Student: The target is a DUF2283 domain-containing protein from Chloroflexota: MKIKHDKKADAIYIYLNNKSYAYGKDLDDERRIDYAVDNIPVGIELLNVSKGVKIEGLPLVEEIADALESRGIKIYQLKPNS

The starting antibody Fv, with its heavy chain (HC) and light chain (LC) each numbered sequentially, is: VH: QVQLQQSDAELVKPGASVKISCKASGYTSTSNFIHWAKQKPEQGLEWIGYIYLNIGTAKYNEKFKGKATLTADKSSSTAYMQLNSLTSEDSAVYFCKRGGDSHWGQGTTLTVSS VL: DIQMTQSPASLSVSVGETVTITCRASENAFGYIAWYQQKQGKSPQLLVYAASSLADGVPSRFSGSGSGTQYSLKINSLQSEDFGSYYCQHNWNGVWTFGGGTRLEIK

Computed backbone of the complex, before any changes:
């Protein structure tokens, strides 16, 4: 897992593996999962990360939560009233 | 290296409650997710839920909502699972596991006997 | 919730044989499948993660494969220490689902 933080864009990209990108799907306005042709997730795009990151629905959420927190990024594990 | 030490076996009566502990120890910063699983004698594994030690929030398998309550003490790196209103169906070995690696606790045997 | 159907439930084989255990997911598991070995009276031990990645210290006679809804664990040239129970596990969003298990016995 490799993390690239673009502070000027307030965005993070997480590389999950070395498979080639084929397509992406949005989880919401701030989160996208990119997939290989075999439908395995290859990357995650996170926007507006200075306002905190919702981790619900992410692959490898345990590793991602720990990695984001170690970089000082606030995380939300559960949404209100869920 | 990092170890998960669970509390000792318990023998309890139906209707009682029990609190099982899982203490993480070691020098490395690893996942702060502690998962719990149930295994009845000679049966498969069932996921109960997890607790995230840093925030103290828990997520449960729907089957165990109301049966299990997960809590944590971040300062001691200890997770707790309380099981309520015990019946013979709760007799099992309960494991804790830290997320993101291969380490499991040694298991805590719970026997509910009338 | 995703369902994991593991087969066979039990298997009787001799040392030196090759074994394949399968797990079928009720929906796409995205390759987030782990395989565990459990000896009688012991905690589970990780063999394979991410469908095909071997955990540290696991002999190369073990291999995992699969994608989508179909996943397999293969044991080549079975050794006497390989007898025990095997479980597949799906992990997504912190939620775990185990397969029903496979008991691997001598003979």
């Amino acid at each position: 897992m490799k993390i690239k933080h673009d502070k000027k864009a307030d965005a993070i990209y997480i590389y999950l593996n070395n498979k080639s990108y084929a397509y992406g799907k949005d989880l919401d306005d701030e989160r996208r999962i990119d997939y290989a042709v075999d439908n395995i997730p290859v990357g995650i795009e996170l926007l507006n990360v200075s306002k905190g990151v919702k981790i619900e629905g992410l692959p490898l959420v345990e590793e991602i939560a720990d990695a984001l927190e170690s970089r000082g990024i606030k995380i939300y594990q559960l949404k209100p009233n869920s | 290296q990092v170890q998960l030490q669970q509390s000792d076996a318990e023998l309890v009566k139906p209707g009682a409650s029990v609190k099982i502990s899982c203490k993480a120890s070691g020098y490395t910063s690893t996942s702060n997710f502690i998962h719990w699983a149930k295994q009845k004698p000679e049966q498969g594994l069932e996921w109960i839920g997890y607790i995230y030690l840093n925030i103290g929030t828990a997520k449960y398998n729907e089957k165990f909502k109301g049966k299990a309550t997960l809590t944590a003490d971040k300062s001691s790196s200890t997770a707790y699972m309380q099981l309520n209103s015990l019946t013979s169906e709760d007799s099992a070995v309960y494991f804790c596991k830290r997320g993101g690696d291969s380490h499991w606790g040694q298991g805590t045997t719970l026997t509910v006997s009338s | 919730d995703i369902q994991m159907t593991q087969s066979p439930a039990s298997l009787s084989v001799s040392v030196g044989e090759t074994v394949t255990i399968t797990c079928r997911a009720s929906e796409n598991a995205f390759g987030y499948i782990a395989w565990y070995q459990q000896k009688q009276g012991k905690s589970p031990q990780l063999l394979v993660y991410a469908a095909s990645s071997l955990a540290d210290g696991v002999p190369s006679r073990f291999s995992g494969s699969g994608s989508g809804t179909q996943y397999s664990l293969k044991i080549n040239s079975l050794q006497s220490e390989d007898f025990g129970s095997y479980y597949c596990q799906h992990n997504w969003n912190g939620v775990w689902t185990f397969g029903g298990g496979t008991r691997l016995e001598i003979k």

Tutor: All structures and binding effects here are predicted by calculation, and none is measured.

Student: How does the first candidate fare, with HC I55M, HC G100E and LC Y32R?

Tutor: The calculation disfavors it, so the start remains our reference, the best design so far. LC Y32 originally rests against target P41, P59 and L60, a nonpolar patch that may suit arginine poorly. HC I55 grazes target I75, and HC G100 lies near target E62 and E63, which could repel a glutamate. The candidate has no reliable pose, and no mutation can be singled out.

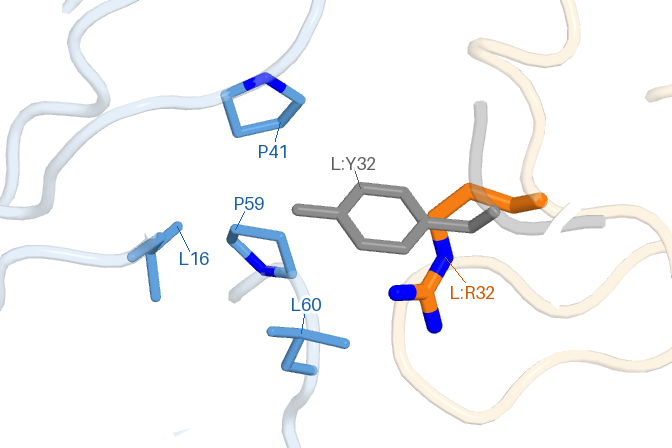
LC Y32R near target P41, P59 and L60, with the old side chain gray, the new one orange and target residues blue. Dashes in these pictures mark polar contacts in a single prediction; the discussion ignores those that don't recur across predictions.

Student: What about HC G99R?

Tutor: It is disfavored. HC G99, in CDR-H3, just brushes target E62. Arginine might seem a natural partner, but the complex can no longer be modelled with confidence, perhaps because a long side chain lacks room.

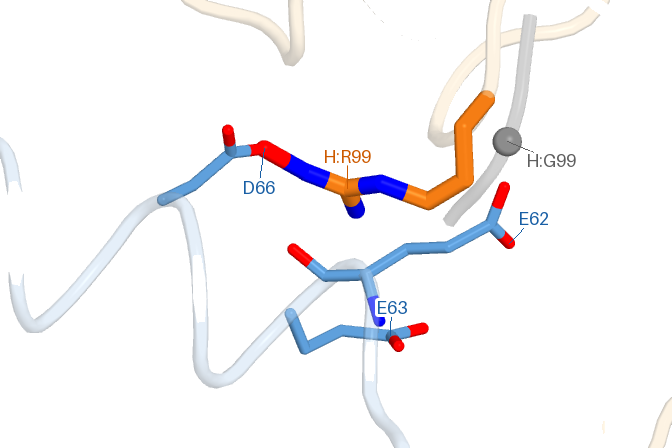
HC G99R with target E62, E63 and D66.

Student: And HC T57S with LC F30Y and LC N93D?

Tutor: This set is favored and becomes the reference. HC S57 keeps the hydrogen bond to target Q77. LC Y30 adds target Y35 to its existing contacts with N39 and P41. LC D93 retains its bond to the target's G57 backbone and gains a backbone pairing with L58, while LC W92 now reaches target I33 and bonds to the G57 backbone too. These gains may outweigh placing LC D93 near the like-charged target E56 and losing the bond from HC S31 to target D66.

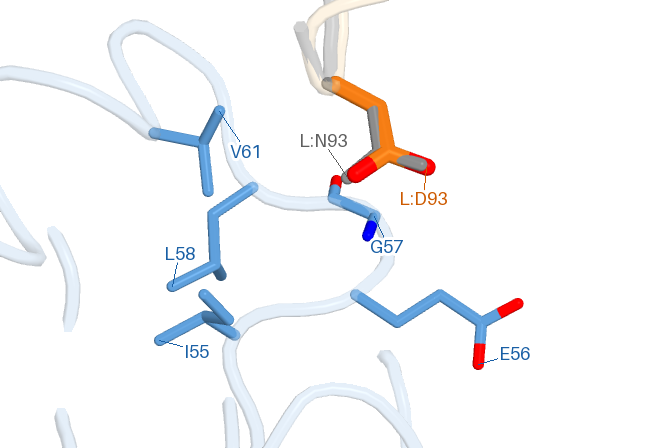
LC N93D with target E56, G57 and L58.

Student: What does HC G56D do?

Tutor: The calculation favors it, and it is carried forward. Neither residue at this CDR-H2 position makes lasting contact with the target. Elsewhere LC N91 gains a hydrogen bond to target E62, but the contacts leave the cause unclear.

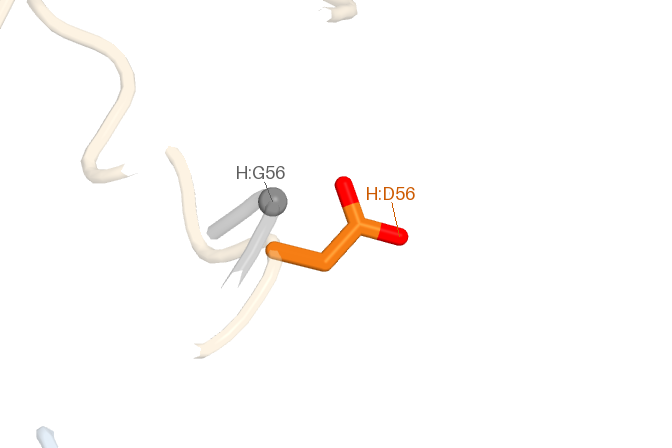
HC G56D, with no target residue close enough to draw.

Student: And LC Y32M?

Tutor: It is favored and joins the reference. The methionine, in CDR-L1, still lies against target P41 and L60 but gives up P59. A flexible, nonpolar side chain may fit this patch more comfortably than a rigid ring.

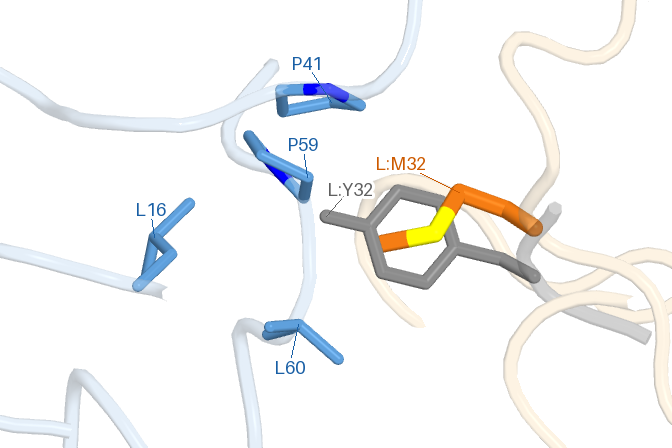
LC Y32M with target P41, P59 and L60.

Student: Next is HC F33V with HC Y52H and LC Y30W.

Tutor: That combination is strongly disfavored. In the reference, HC F33 covers E62 and A65 on a target helix, HC Y52 bonds to target D66 and E69 and leans on I75, and LC Y30 meets target Y35 and N39. No dependable pose emerges. Reshaping these aromatic contacts together may be too disruptive.

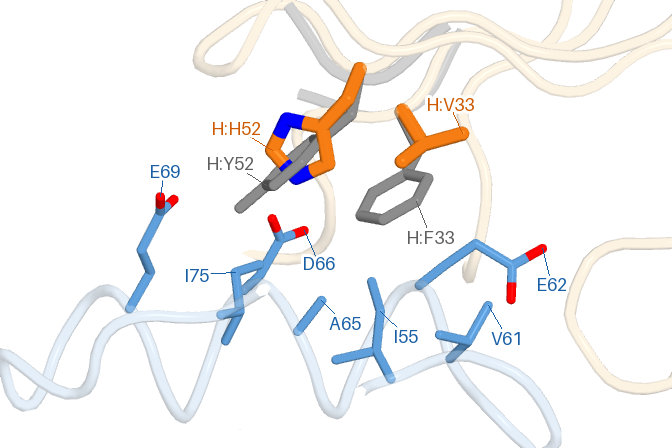
HC Y52H and HC F33V, laid onto the earlier design's pose, with target E62, A65, D66, E69 and I75.

Student: How about LC G94N alone?

Tutor: It is heavily disfavored. LC G94, in CDR-L3, only skims target V61 and E62, yet asparagine leaves the binder's placement uncertain. The loop may need glycine's small size or backbone freedom.

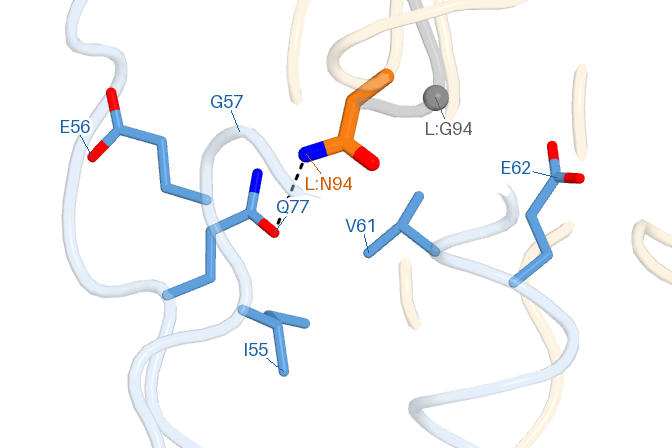
LC G94N with target G57, V61 and E62.

Student: What happens with LC N28Y?

Tutor: The calculation disfavors it. Where asparagine hardly reaches target N39, tyrosine lies against it and forms a hydrogen bond. HC S31 and LC W92 also gain bonds to the target backbone. However, LC D93 loses its contact with target E56 and its backbone pairing with L58, which may cost more than the additions bring.

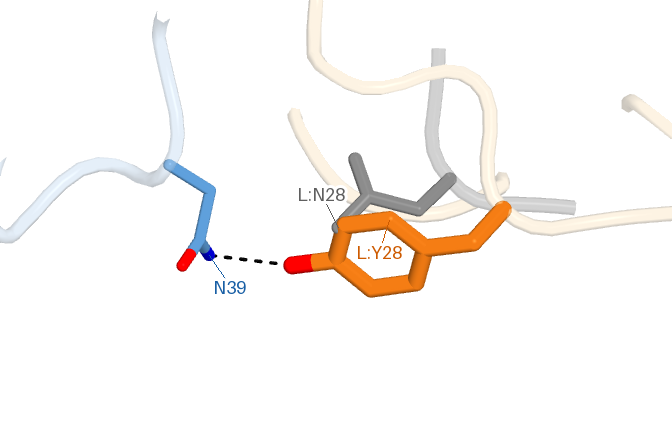
LC N28Y with target N39.

Student: And HC Y50E?

Tutor: It is strongly disfavored. HC Y50, in CDR-H2, hydrogen-bonds to target Q77, and with glutamate there is no trustworthy pose. Losing the ring's reach and bulk, or adding negative charge against an acidic surface, could be responsible.

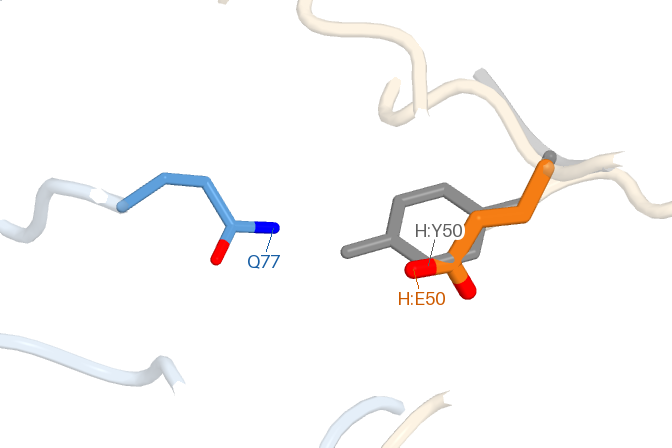
HC Y50E, laid onto the earlier design's pose, with target Q77.

Student: What about HC Y52R?

Tutor: This one is favored, giving a new reference. Tyrosine's bonds to target D66 and E69 and its contact with I75 give way to a salt bridge with E69, a plausible source of the predicted gain. LC W92 also picks up target L58, while HC N54 stops resting against target E69.

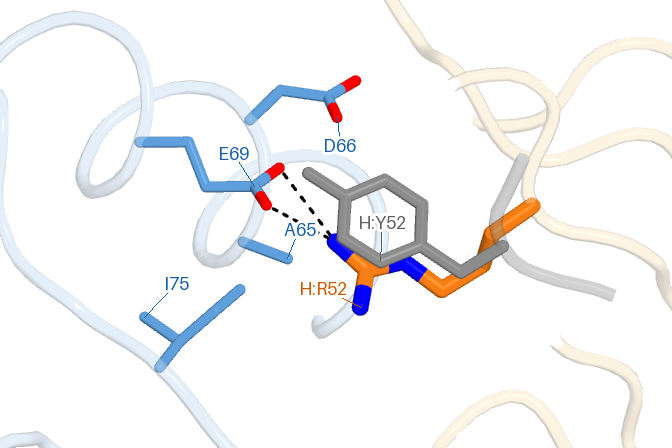
HC Y52R with target D66, E69 and I75.

Student: Then HC S31K, HC R52K and HC G100A together?

Tutor: They are strongly disfavored. HC K52 keeps the salt bridge, and HC A100 remains at the fringe of target E62. HC K31 lies against target E69, whereas the serine's backbone bonds to target D66. The whole pose also shifts, so keeping the salt bridge is not enough.

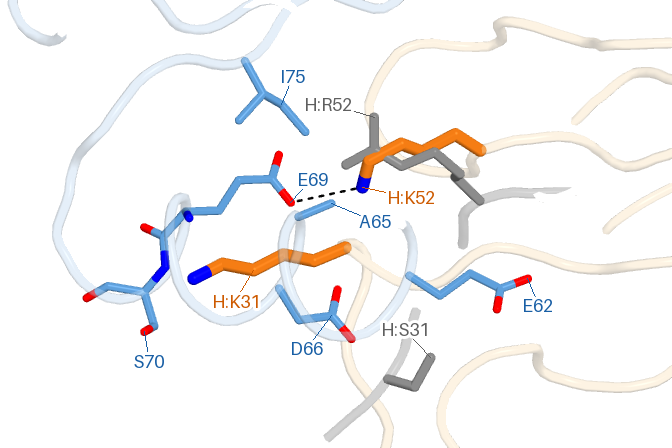
HC R52K and HC S31K with target D66 and E69.

Student: How do HC G99K, LC D93Q and LC G94R fare?

Tutor: The calculation disfavors them by a wide margin. They replace both the glycines beside target E62 and the aspartate that sits along target E56, G57 and L58, and no convincing complex results. Each glycine position is already sensitive to a single mutation, so LC D93Q need not be the cause.

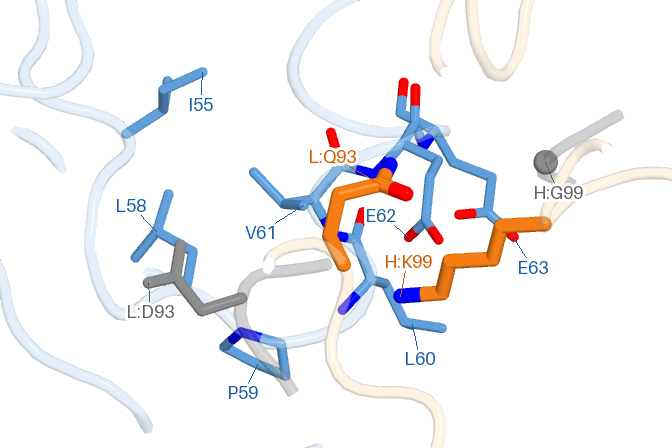
LC D93Q and HC G99K, laid onto the earlier design's pose, with target L58, E62 and E63.

Student: What about HC R52Y with LC G31M and LC N91Y?

Tutor: The set is favored and becomes the reference. HC Y52 trades the salt bridge for hydrogen bonds to target D66 and E69 and contact with A65 and I75. LC M31 settles against target I40, which glycine scarcely reaches, and LC M32 moves there from target P41 and L60. LC Y91 gives up the bond to target E62 and only grazes L60. Since arginine is favored at HC 52 in the single comparison, the LC mutations probably supply the gain, perhaps by covering the nonpolar target I40.

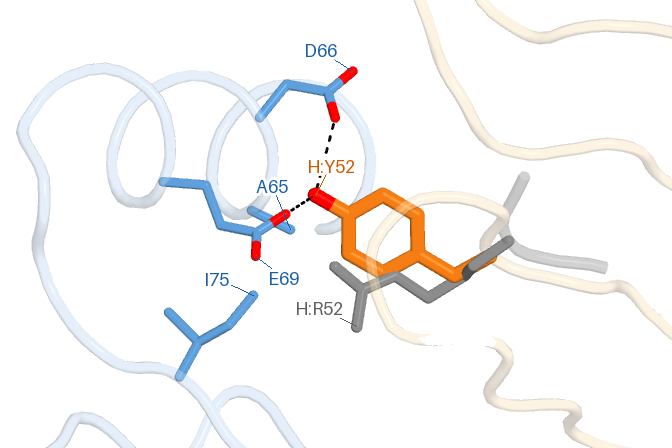
HC R52Y with target A65, D66, E69 and I75.

Student: And HC F33Y, HC G99L and LC Y30H?

Tutor: They are strongly disfavored, and their pose is unresolved. LC Y30 in the reference bonds to target K25 and lies against Y35 and N39, which a shorter histidine may not manage. HC F33Y adds a hydroxyl near target E62 and A65, and HC G99L adds bulk near E62. Any of these could contribute.

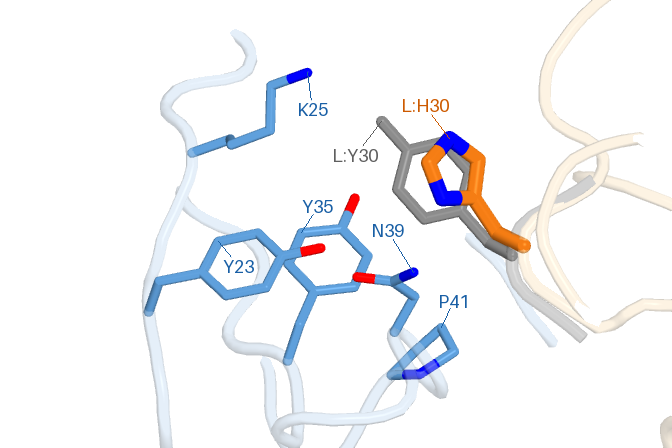
LC Y30H, laid onto the earlier design's pose, with target K25, Y35 and N39.

Student: What of HC N32R, HC F33L and LC Y91I?

Tutor: These are heavily disfavored. In the reference, the HC N32 backbone bonds to target D66 and the HC F33 ring covers the same helix, while LC Y91 has little contact. With no credible model of the new complex, disturbance of CDR-H1 is only a guess.

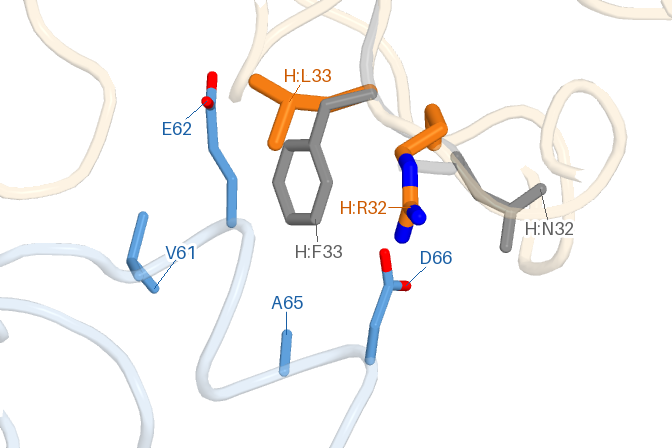
HC N32R and HC F33L, laid onto the earlier design's pose, with target E62, A65 and D66.

Student: Next, HC N32P, HC Y52H and LC A50I?

Tutor: The calculation strongly disfavors them. HC P32 loses the backbone bond to target D66, as might be expected of a residue with no amide hydrogen. HC H52 keeps a bond to target E69 but loses A65, D66 and I75. LC I50, like alanine, only brushes target I40, and LC M32 slips from there to L60. A looser hold on the helix is a plausible explanation.

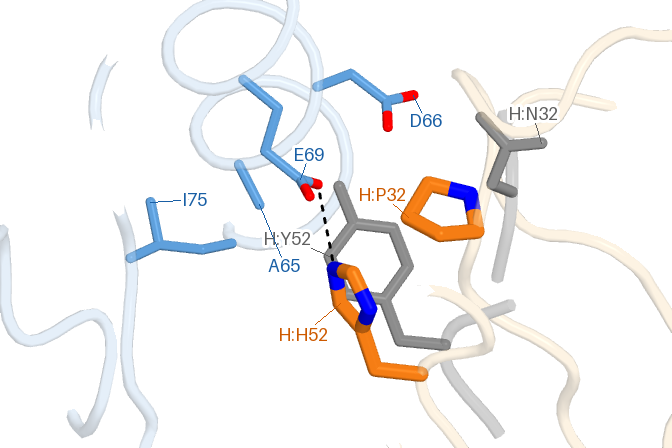
HC Y52H and HC N32P with target A65, D66, E69 and I75.

Student: How does HC S31E do?

Tutor: The calculation is about neutral, so the reference stays. Both residues make only glancing contact with target D66, which may explain why the charge is tolerated. HC Y52 loses its bond to target D66, and LC D93 sits close to the like-charged target E56 again, with little net effect.

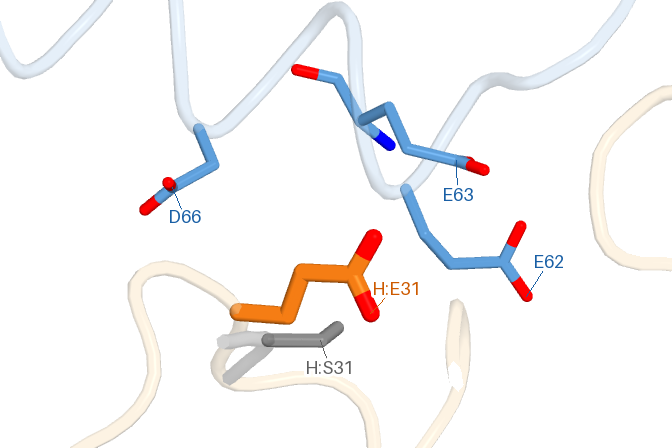
HC S31E with target E62, E63 and D66.

Student: And HC Y52F?

Tutor: It is neither favored nor disfavored, and is not carried forward. Phenylalanine stays against target A65 and I75 but cannot hydrogen-bond to D66 or E69. This suggests that the ring matters more than the hydroxyl here.

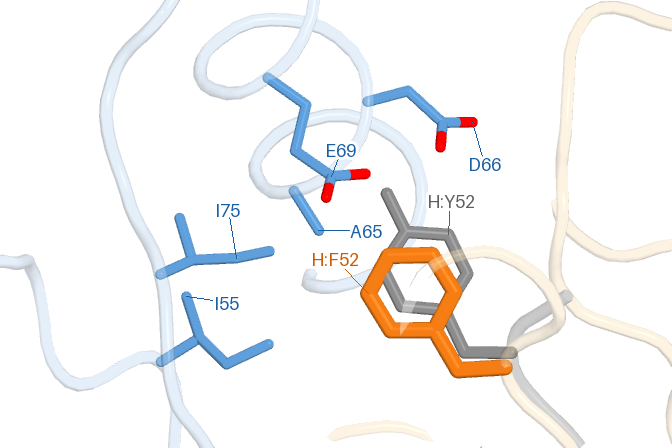
HC Y52F with target A65, D66, E69 and I75.

Student: Which design is best overall?

Tutor: The reference carrying HC G56D and T57S with LC F30Y, G31M, Y32M, N91Y and N93D. Its interface is confidently modelled, and the calculation strongly favors it over the start: VH: QVQLQQSDAELVKPGASVKISCKASGYTSTSNFIHWAKQKPEQGLEWIGYIYLNIDSAKYNEKFKGKATLTADKSSSTAYMQLNSLTSEDSAVYFCKRGGDSHWGQGTTLTVSS VL: DIQMTQSPASLSVSVGETVTITCRASENAYMMIAWYQQKQGKSPQLLVYAASSLADGVPSRFSGSGSGTQYSLKINSLQSEDFGSYYCQHYWDGVWTFGGGTRLEIK

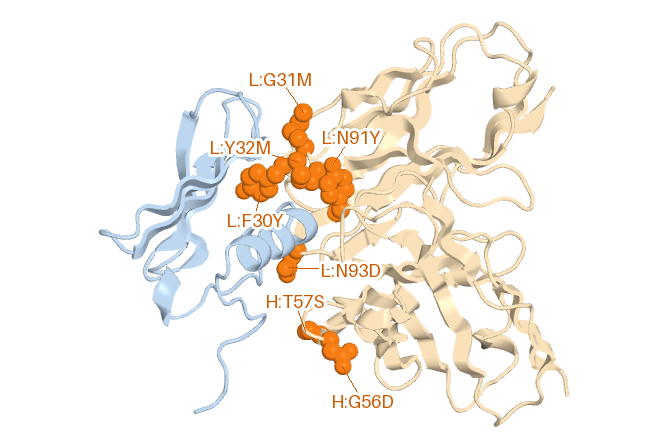
The final complex, with the target pale blue, the binder pale orange and side chains that differ from the start as orange spheres.

Student: So what does this target want from a binder?

Tutor: The predictions favor an HC that holds the target's acidic helix, with the F33 ring over E62 and A65, H35 bonding to E62, the N32 backbone to D66, and N54 to E69. HC 52 can offer an aromatic ring to target A65 and I75 or an arginine to E69. HC Y50 is best kept for target Q77.

On the LC, they favor Y30 against target K25, Y35 and N39, and nonpolar methionines at 31 and 32 around target I40. LC W92 covers target I33, P41 and P59, and LC D93 bonds to the target backbone at G57 and L58.

They argue against replacing HC G99 or LC G94, putting glutamate at HC 50, or adding peripheral contacts at the expense of CDR-L3. Changes to HC N32 and F33 also look risky, though they appear only in combinations. Positive charge is not generally favored, however acidic the helix, and seems to help only where it fits.